The surface this nanobody covers on archease, a protein from Thermoprotei, centres on a helix that carries acidic side chains toward one end and hydrophobic and small polar ones further along. Beside it, a loop offers a phenylalanine, prolines and more glutamate.

The target sequence is: MRNSEVRHCGGFRFLEHMSDVYFEATGNSIEEVFEWAAKAMFETMTDTSKVKPLKEVIIEDEGIDLMNALYRWLEDLLIEYSANNMVFSKFKVEYVRQISNDRVVFKGRAWGEEFNPEIHEPRVEVKAVTYSLMEIGKKNNCWYARVVLDI

The starting nanobody is: EVQLLESGGGEVQPGGSLRLSCAASGFTFSESIVSWYRQAPGKQREWVSTITPAGRTKYAESVKGRFTISRDNAKNTLYLQMSSLRAEDTAVYYCATRSTSAYNTENGNGFYWGQGTLVTVKP

Predicted structure:
């Protein structure tokens, strides 16, 4: 083992998949994983560096477990894109909290603007968040999640 | 060609009910997020409700508890069941979906809209 190596928690990477988009998000906490998973989803659809953080959307919701909570977090944001023409570049998840054996509550915020194809690159449209190959866990002292997006 | 055709609008008394339908073609309806919007006279178009392919629903606060969105994937049809209607629900109602192709943006931001159906709730 190298004495001076420092591992980075935080970010995402795309993984190989035959027909859909598959990514891994990592963070120092589950909240950071939710943030990076949202970033990965919007990076799939557009160049988020071109999205100005002008409007705030607050997402407060719950799931029956941690995987369902992650699913609903991403789906709530996808609904903002699909229904309200919003794209986002900045995310903050205030908490992901297990209330009971079958309830996980969360609150997060996203900042962005209305999608404008003259400014925002129209990459790949996400049709749905899926449970396919979804995992959440810890490895190498980082929280991580893997998610398949249906395109 | 994506096509969306709303129907079921009409005139109704306060407290009444209507059921709107949206016939869809030209895209894979069963895999698409689809939504209802409305536009009252002199106002901007506003979001009403959305349903995902998995059946998850969301509603604008102004219609929660009174409106129910649903879909029939076998018939490629989106529905909006409206009840406890109020004068402020008077509007032209539109169904909408986004393109499933990021590279086909001929209609601007990728939204496709129907022609709308008028709902009038008497004062």

Every structure and binding outcome here is computed, not measured. Residues are numbered sequentially along each chain, not by an antibody scheme. Each mutant is made from, and compared with, the best design so far, called the working design.

The first mutation is R98->Y, in the binder's CDR3 loop. The arginine hydrogen-bonds to target Y81 and N85 and rests against Y81 and S82, near the end of the helix. With R98->Y, the binder is predicted to hold the target far more tightly, and this becomes the working design. The tyrosine lies against target Y81, S82 and N85 without those hydrogen bonds. Nearby, binder S99 and T100 gain hydrogen bonds to target E125, and T100 meets target F115. The ring probably fits this patch in a way that settles the following stretch of CDR3.

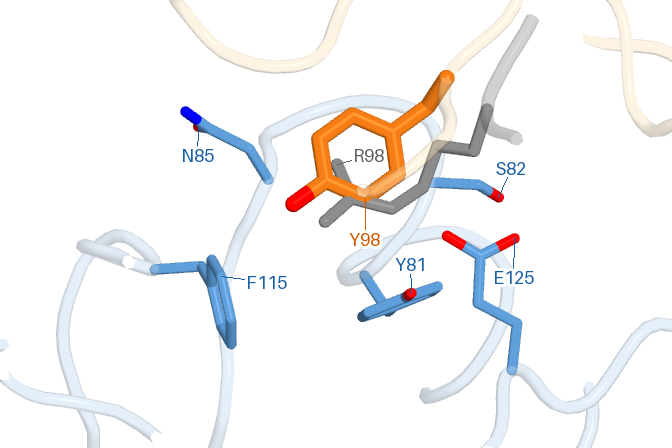
R98->Y beside target Y81, S82, N85, F115 and E125, with the old side chain gray, the new one orange and target residues blue. Only one of the repeated predictions is pictured each time, with dashes for its possible hydrogen bonds; the description keeps to bonds found in a majority of the models.

Y98->F removes the hydroxyl from the binder ring that covers target Y81, S82 and N85. This mutant's predicted affinity falls below that of the working design. Phenylalanine touches the same residues, but binder T100 loses a hydrogen bond and its packing with target E125. The hydroxyl may help position the loop, although it shows no hydrogen bond of its own to the target.

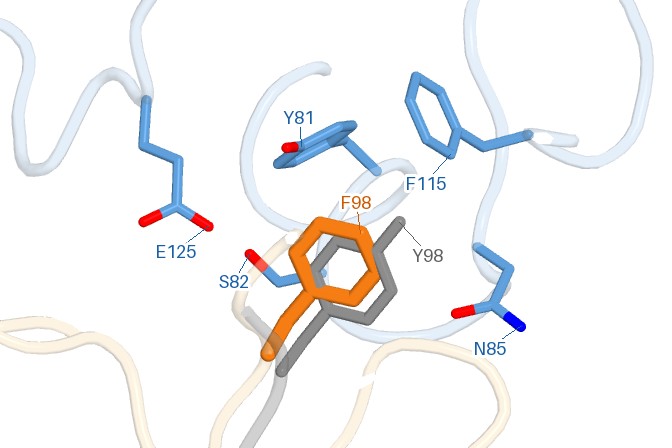
Y98->F, with target Y81, S82, N85, F115 and E125.

Y98->H puts a smaller, more polar ring where the tyrosine meets target Y81, S82 and N85. Once it is made, the modelled interaction is badly undermined. Histidine keeps those neighbours and adds a hydrogen bond to N85, yet binder S99 lets go of target E125, and binder T100 of target F115. Arginine also bonded to N85, so that bond seems to matter less than how position 98 supports the rest of the loop.

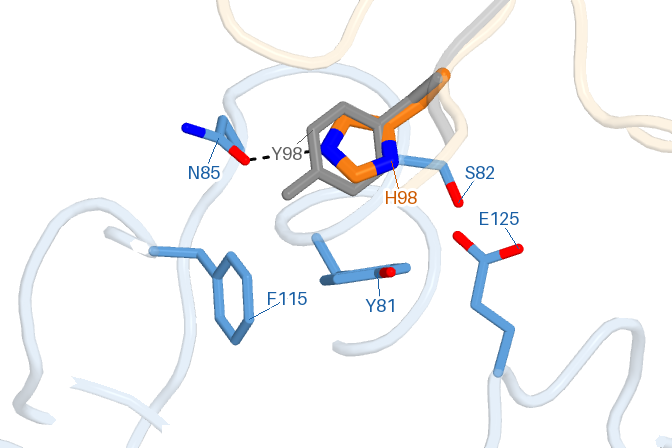
Y98->H, with target Y81, S82, N85, F115 and E125.

In CDR2, T52->V changes a threonine that sits against E75 and I79 of the target helix. The binder is predicted to bind more tightly, so V52 joins Y98 in the working design. Valine touches the same two residues. It has nearly the shape of threonine, with a methyl in place of the hydroxyl, and probably makes a better partner for I79 and the carbon stem of E75.

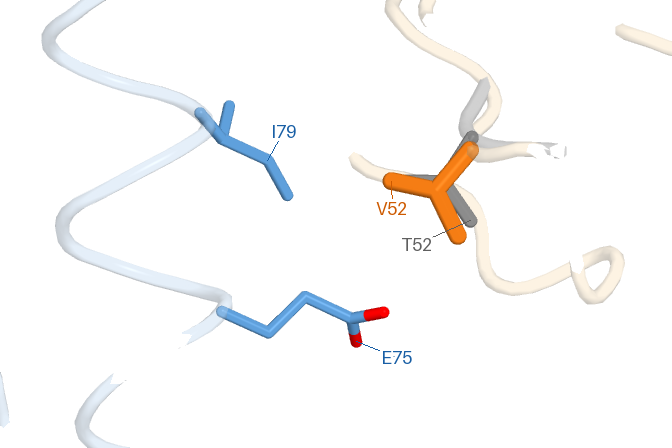
T52->V next to target E75 and I79.

R56->E reverses a charge in CDR2. The arginine forms salt bridges with target D61, E75 and D76, and leans on target R72 despite their like charges. Computed affinity drops far below that of the working design. The glutamate finds no lasting contact, and the nanobody docks differently. A negative charge facing three acidic residues likely turns attraction into repulsion.

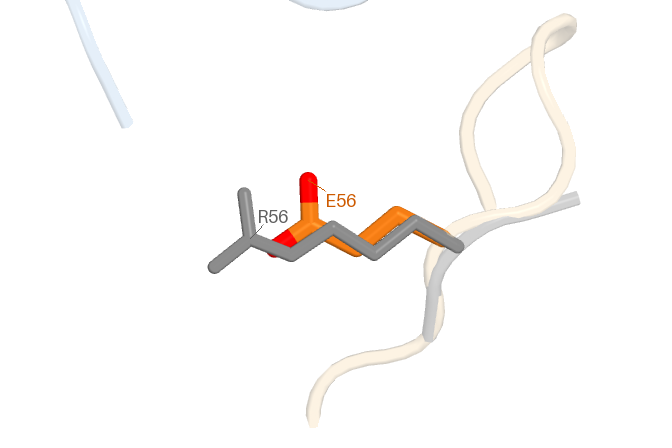
R56->E, with the old binder laid onto the new pose and no target residue close enough to draw.

S101->E replaces a CDR3 serine that only grazes target E125. With this change, the predicted interaction is severely weakened. The binder adopts a different pose, in which E101 has no stable partner on the target. Repulsion from E125 or the added bulk could be responsible; a position with little contact is not necessarily free to vary.

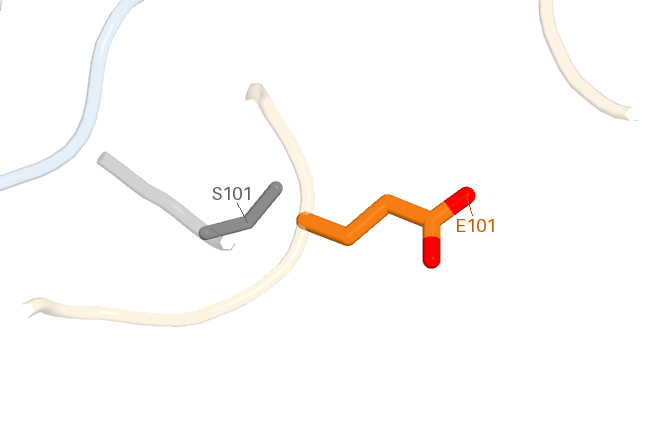
S101->E, with the old binder overlaid on the new pose and no target residue within drawing range.

T100->Y enlarges a CDR3 residue that touches target F115, P122 and E125, and hydrogen-bonds to E125 through both side chain and backbone. This binder is expected to grip the target more tightly, and Y100 is carried forward with Y98 and V52. The tyrosine gives up the side-chain bond to E125 but keeps the backbone bond and the packing. It also reaches target Y81 and hydrogen-bonds to the backbone of target M45. It appears to fill space between helix and loop that threonine cannot span.

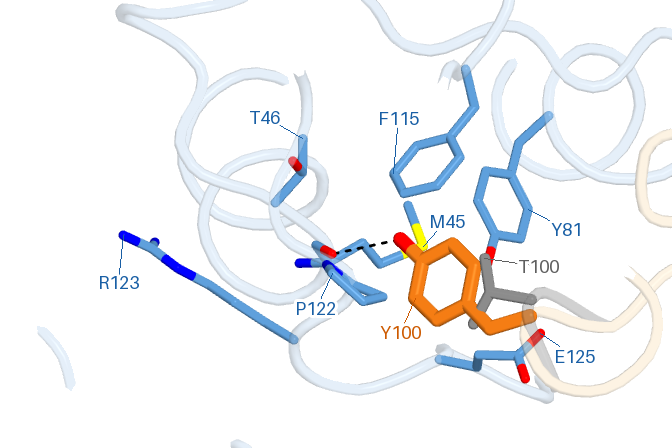
T100->Y among target M45, T46, Y81, F115, P122, R123 and E125.

Y100->R exchanges that ring, with its contacts to target M45, Y81, F115, P122 and E125, for a long, positive side chain. The mutant's predicted affinity is far lower than the working design's. The binder cannot be placed reliably, so there are no new contacts to read. Arginine might look like a match for E125, but a flexible, charged chain is probably a poor substitute for a ring among aromatic residues and proline.

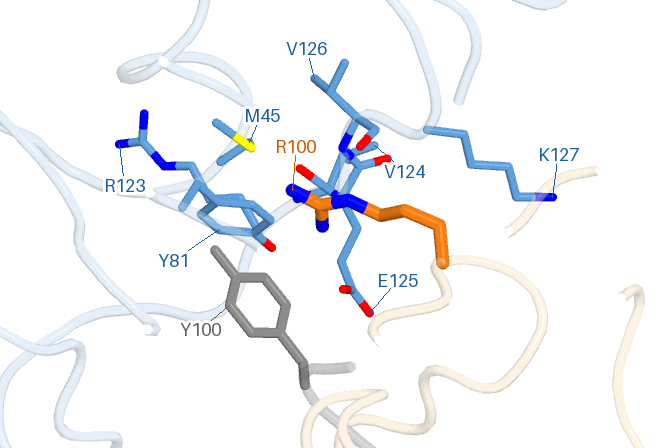
Y100->R laid onto the earlier design's pose, with target M45, Y81 and R123 through K127.

Further along CDR3, Y103->A trims a tyrosine that lies against target F115 and P117 and hydrogen-bonds to the backbone of F115. Once the ring is gone, the computed interaction is greatly undermined, and no dependable binding arrangement emerges. Alanine presumably cannot reach far enough to hold this part of the target loop.

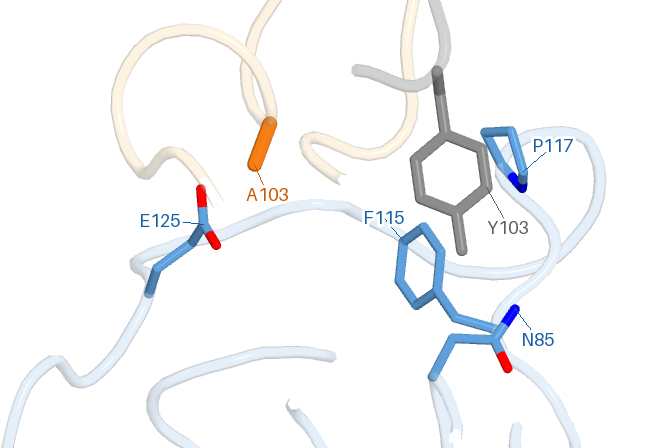
Y103->A laid onto the earlier design's pose, with target N85, F115, P117 and E125.

R56->Y puts a neutral aromatic in place of the binder arginine that pairs with target D61, E75 and D76. The binder is predicted to bind far more loosely, and its position on the target becomes uncertain. Tyrosine cannot form salt bridges. Taken with the glutamate mutant, this suggests that the acidic cluster needs a positive partner, and that merely avoiding a negative one is not enough.

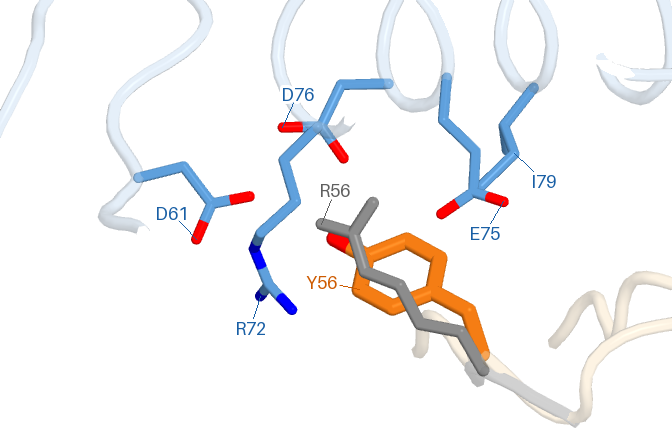
R56->Y laid onto the earlier design's pose, with target D61, R72, E75, D76 and I79.

F111->L alters a CDR3 phenylalanine that rests on target A83 and N85. Modelled affinity decreases sharply relative to the working design. The resulting complex is too uncertain for its contacts to explain why. Leucine is still hydrophobic, so the ring's size or flatness may be what counts, either against the target or in bracing CDR3.

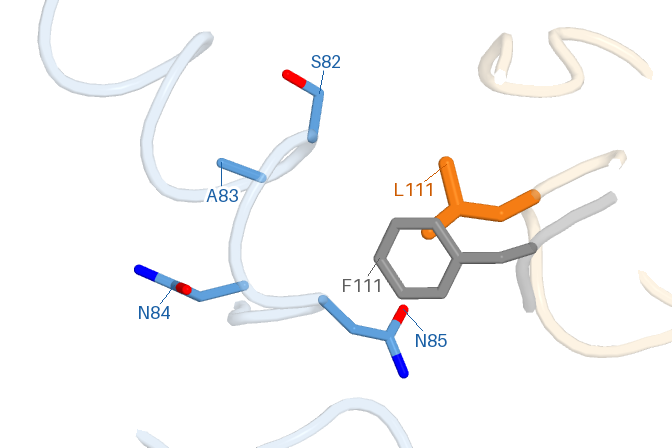
F111->L near target S82, A83, N84 and N85.

In CDR1, E31->A removes a glutamate that forms a salt bridge with target K127. After this mutation, the predicted interaction is about as strong as before, and the working design keeps E31. Alanine makes only glancing contact with K127. The bridge apparently adds little, perhaps because water competes for both charges.

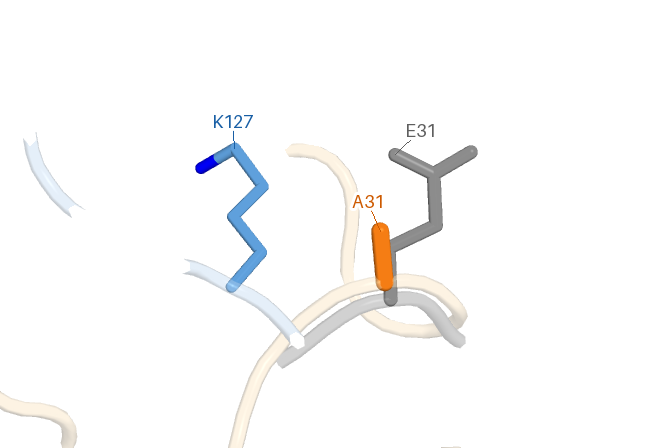
E31->A beside target K127.

S99->K swaps the CDR3 serine that hydrogen-bonds to target E125 for a lysine. The binder is expected to hold the target much more loosely, and it has no convincing placement. Although the charges are complementary, lysine may be too long for a spot where serine lets the loop sit close to E125.

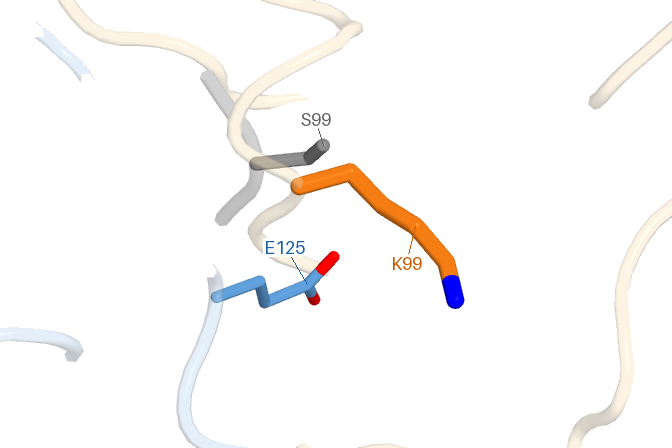
S99->K beside target E125.

Y100->V puts a short, branched side chain in place of the binder tyrosine that spans target M45, Y81, F115, P122 and E125. This mutant's computed affinity is far below the working design's, with no trustworthy bound structure. Valine is unlikely to reach M45 or Y81, and it cannot make the side-chain hydrogen bond that threonine offered E125. Hydrophobicity alone seems insufficient here.

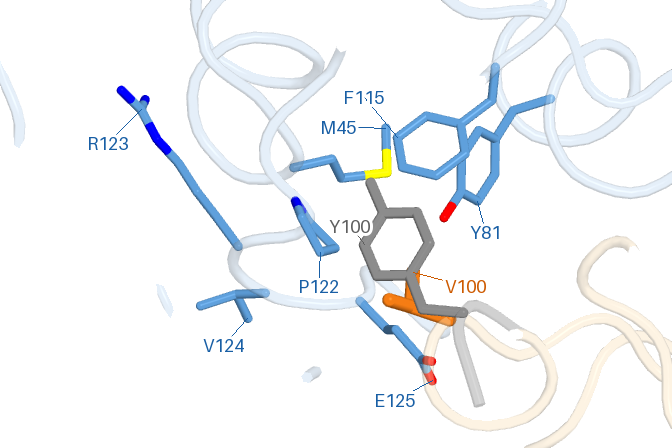
Y100->V, with target M45, Y81, F115 and P122 through E125.

Y98->P introduces proline where the binder's tyrosine covers target Y81, S82 and N85. Once it is in place, the modelled interaction is heavily undermined. Proline keeps no consistent contact with the target, and the binder shifts. Binder E31 loses its salt bridge to target K127, while binder S99 and Y103 lose their hydrogen bonds to target E125 and F115. Removing the aromatic ring while constraining the backbone probably disturbs much of CDR3.

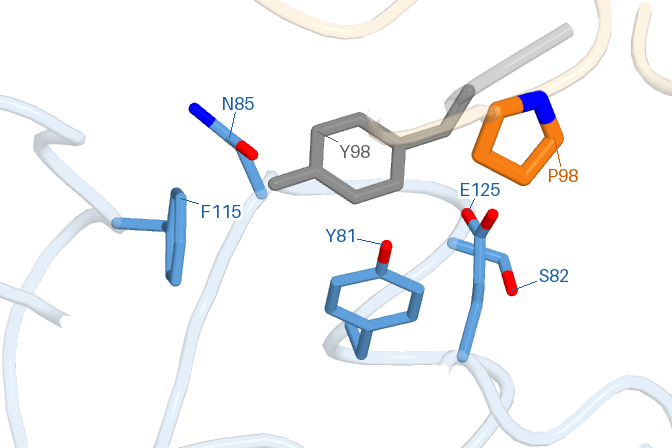
Y98->P, with target Y81, S82, N85, F115 and E125.

The best design overall combines R98->Y, T52->V and T100->Y. It is predicted to bind far better than the starting nanobody, and its interface is modelled with confidence.

Its sequence is: EVQLLESGGGEVQPGGSLRLSCAASGFTFSESIVSWYRQAPGKQREWVSTIVPAGRTKYAESVKGRFTISRDNAKNTLYLQMSSLRAEDTAVYYCATYSYSAYNTENGNGFYWGQGTLVTVKP

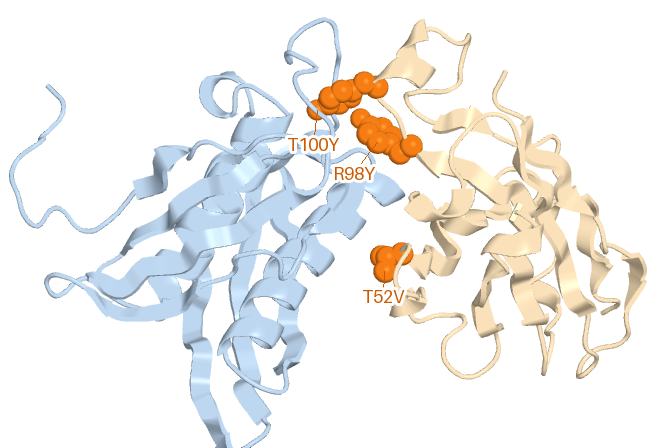
The whole final complex, with the target pale blue, the binder pale orange and the side chains that differ from the start as orange spheres.

Along the target helix, the predictions favor arginine at binder position 56, facing target D61, E75 and D76, and a small hydrophobic valine at 52, against target I79. Near the helix's end, they favor tyrosine at binder position 98 and phenylalanine at 111. Binder I33, Y37, T50, K58 and N109 also touch this region, but no mutant tests them.

Against the target loop, the predictions favor a small hydrogen-bonding serine at binder position 99 for target E125, and tyrosines at 100 and 103, which both pack against target F115 and bond to the target's backbone. The salt bridge from binder E31 looks dispensable. The binder changes to avoid are negative charge at 56 or 101, loss of the positive charge at 56, long positive side chains at 99 or 100, and smaller or non-aromatic replacements for the rings at 98, 100, 103 and 111.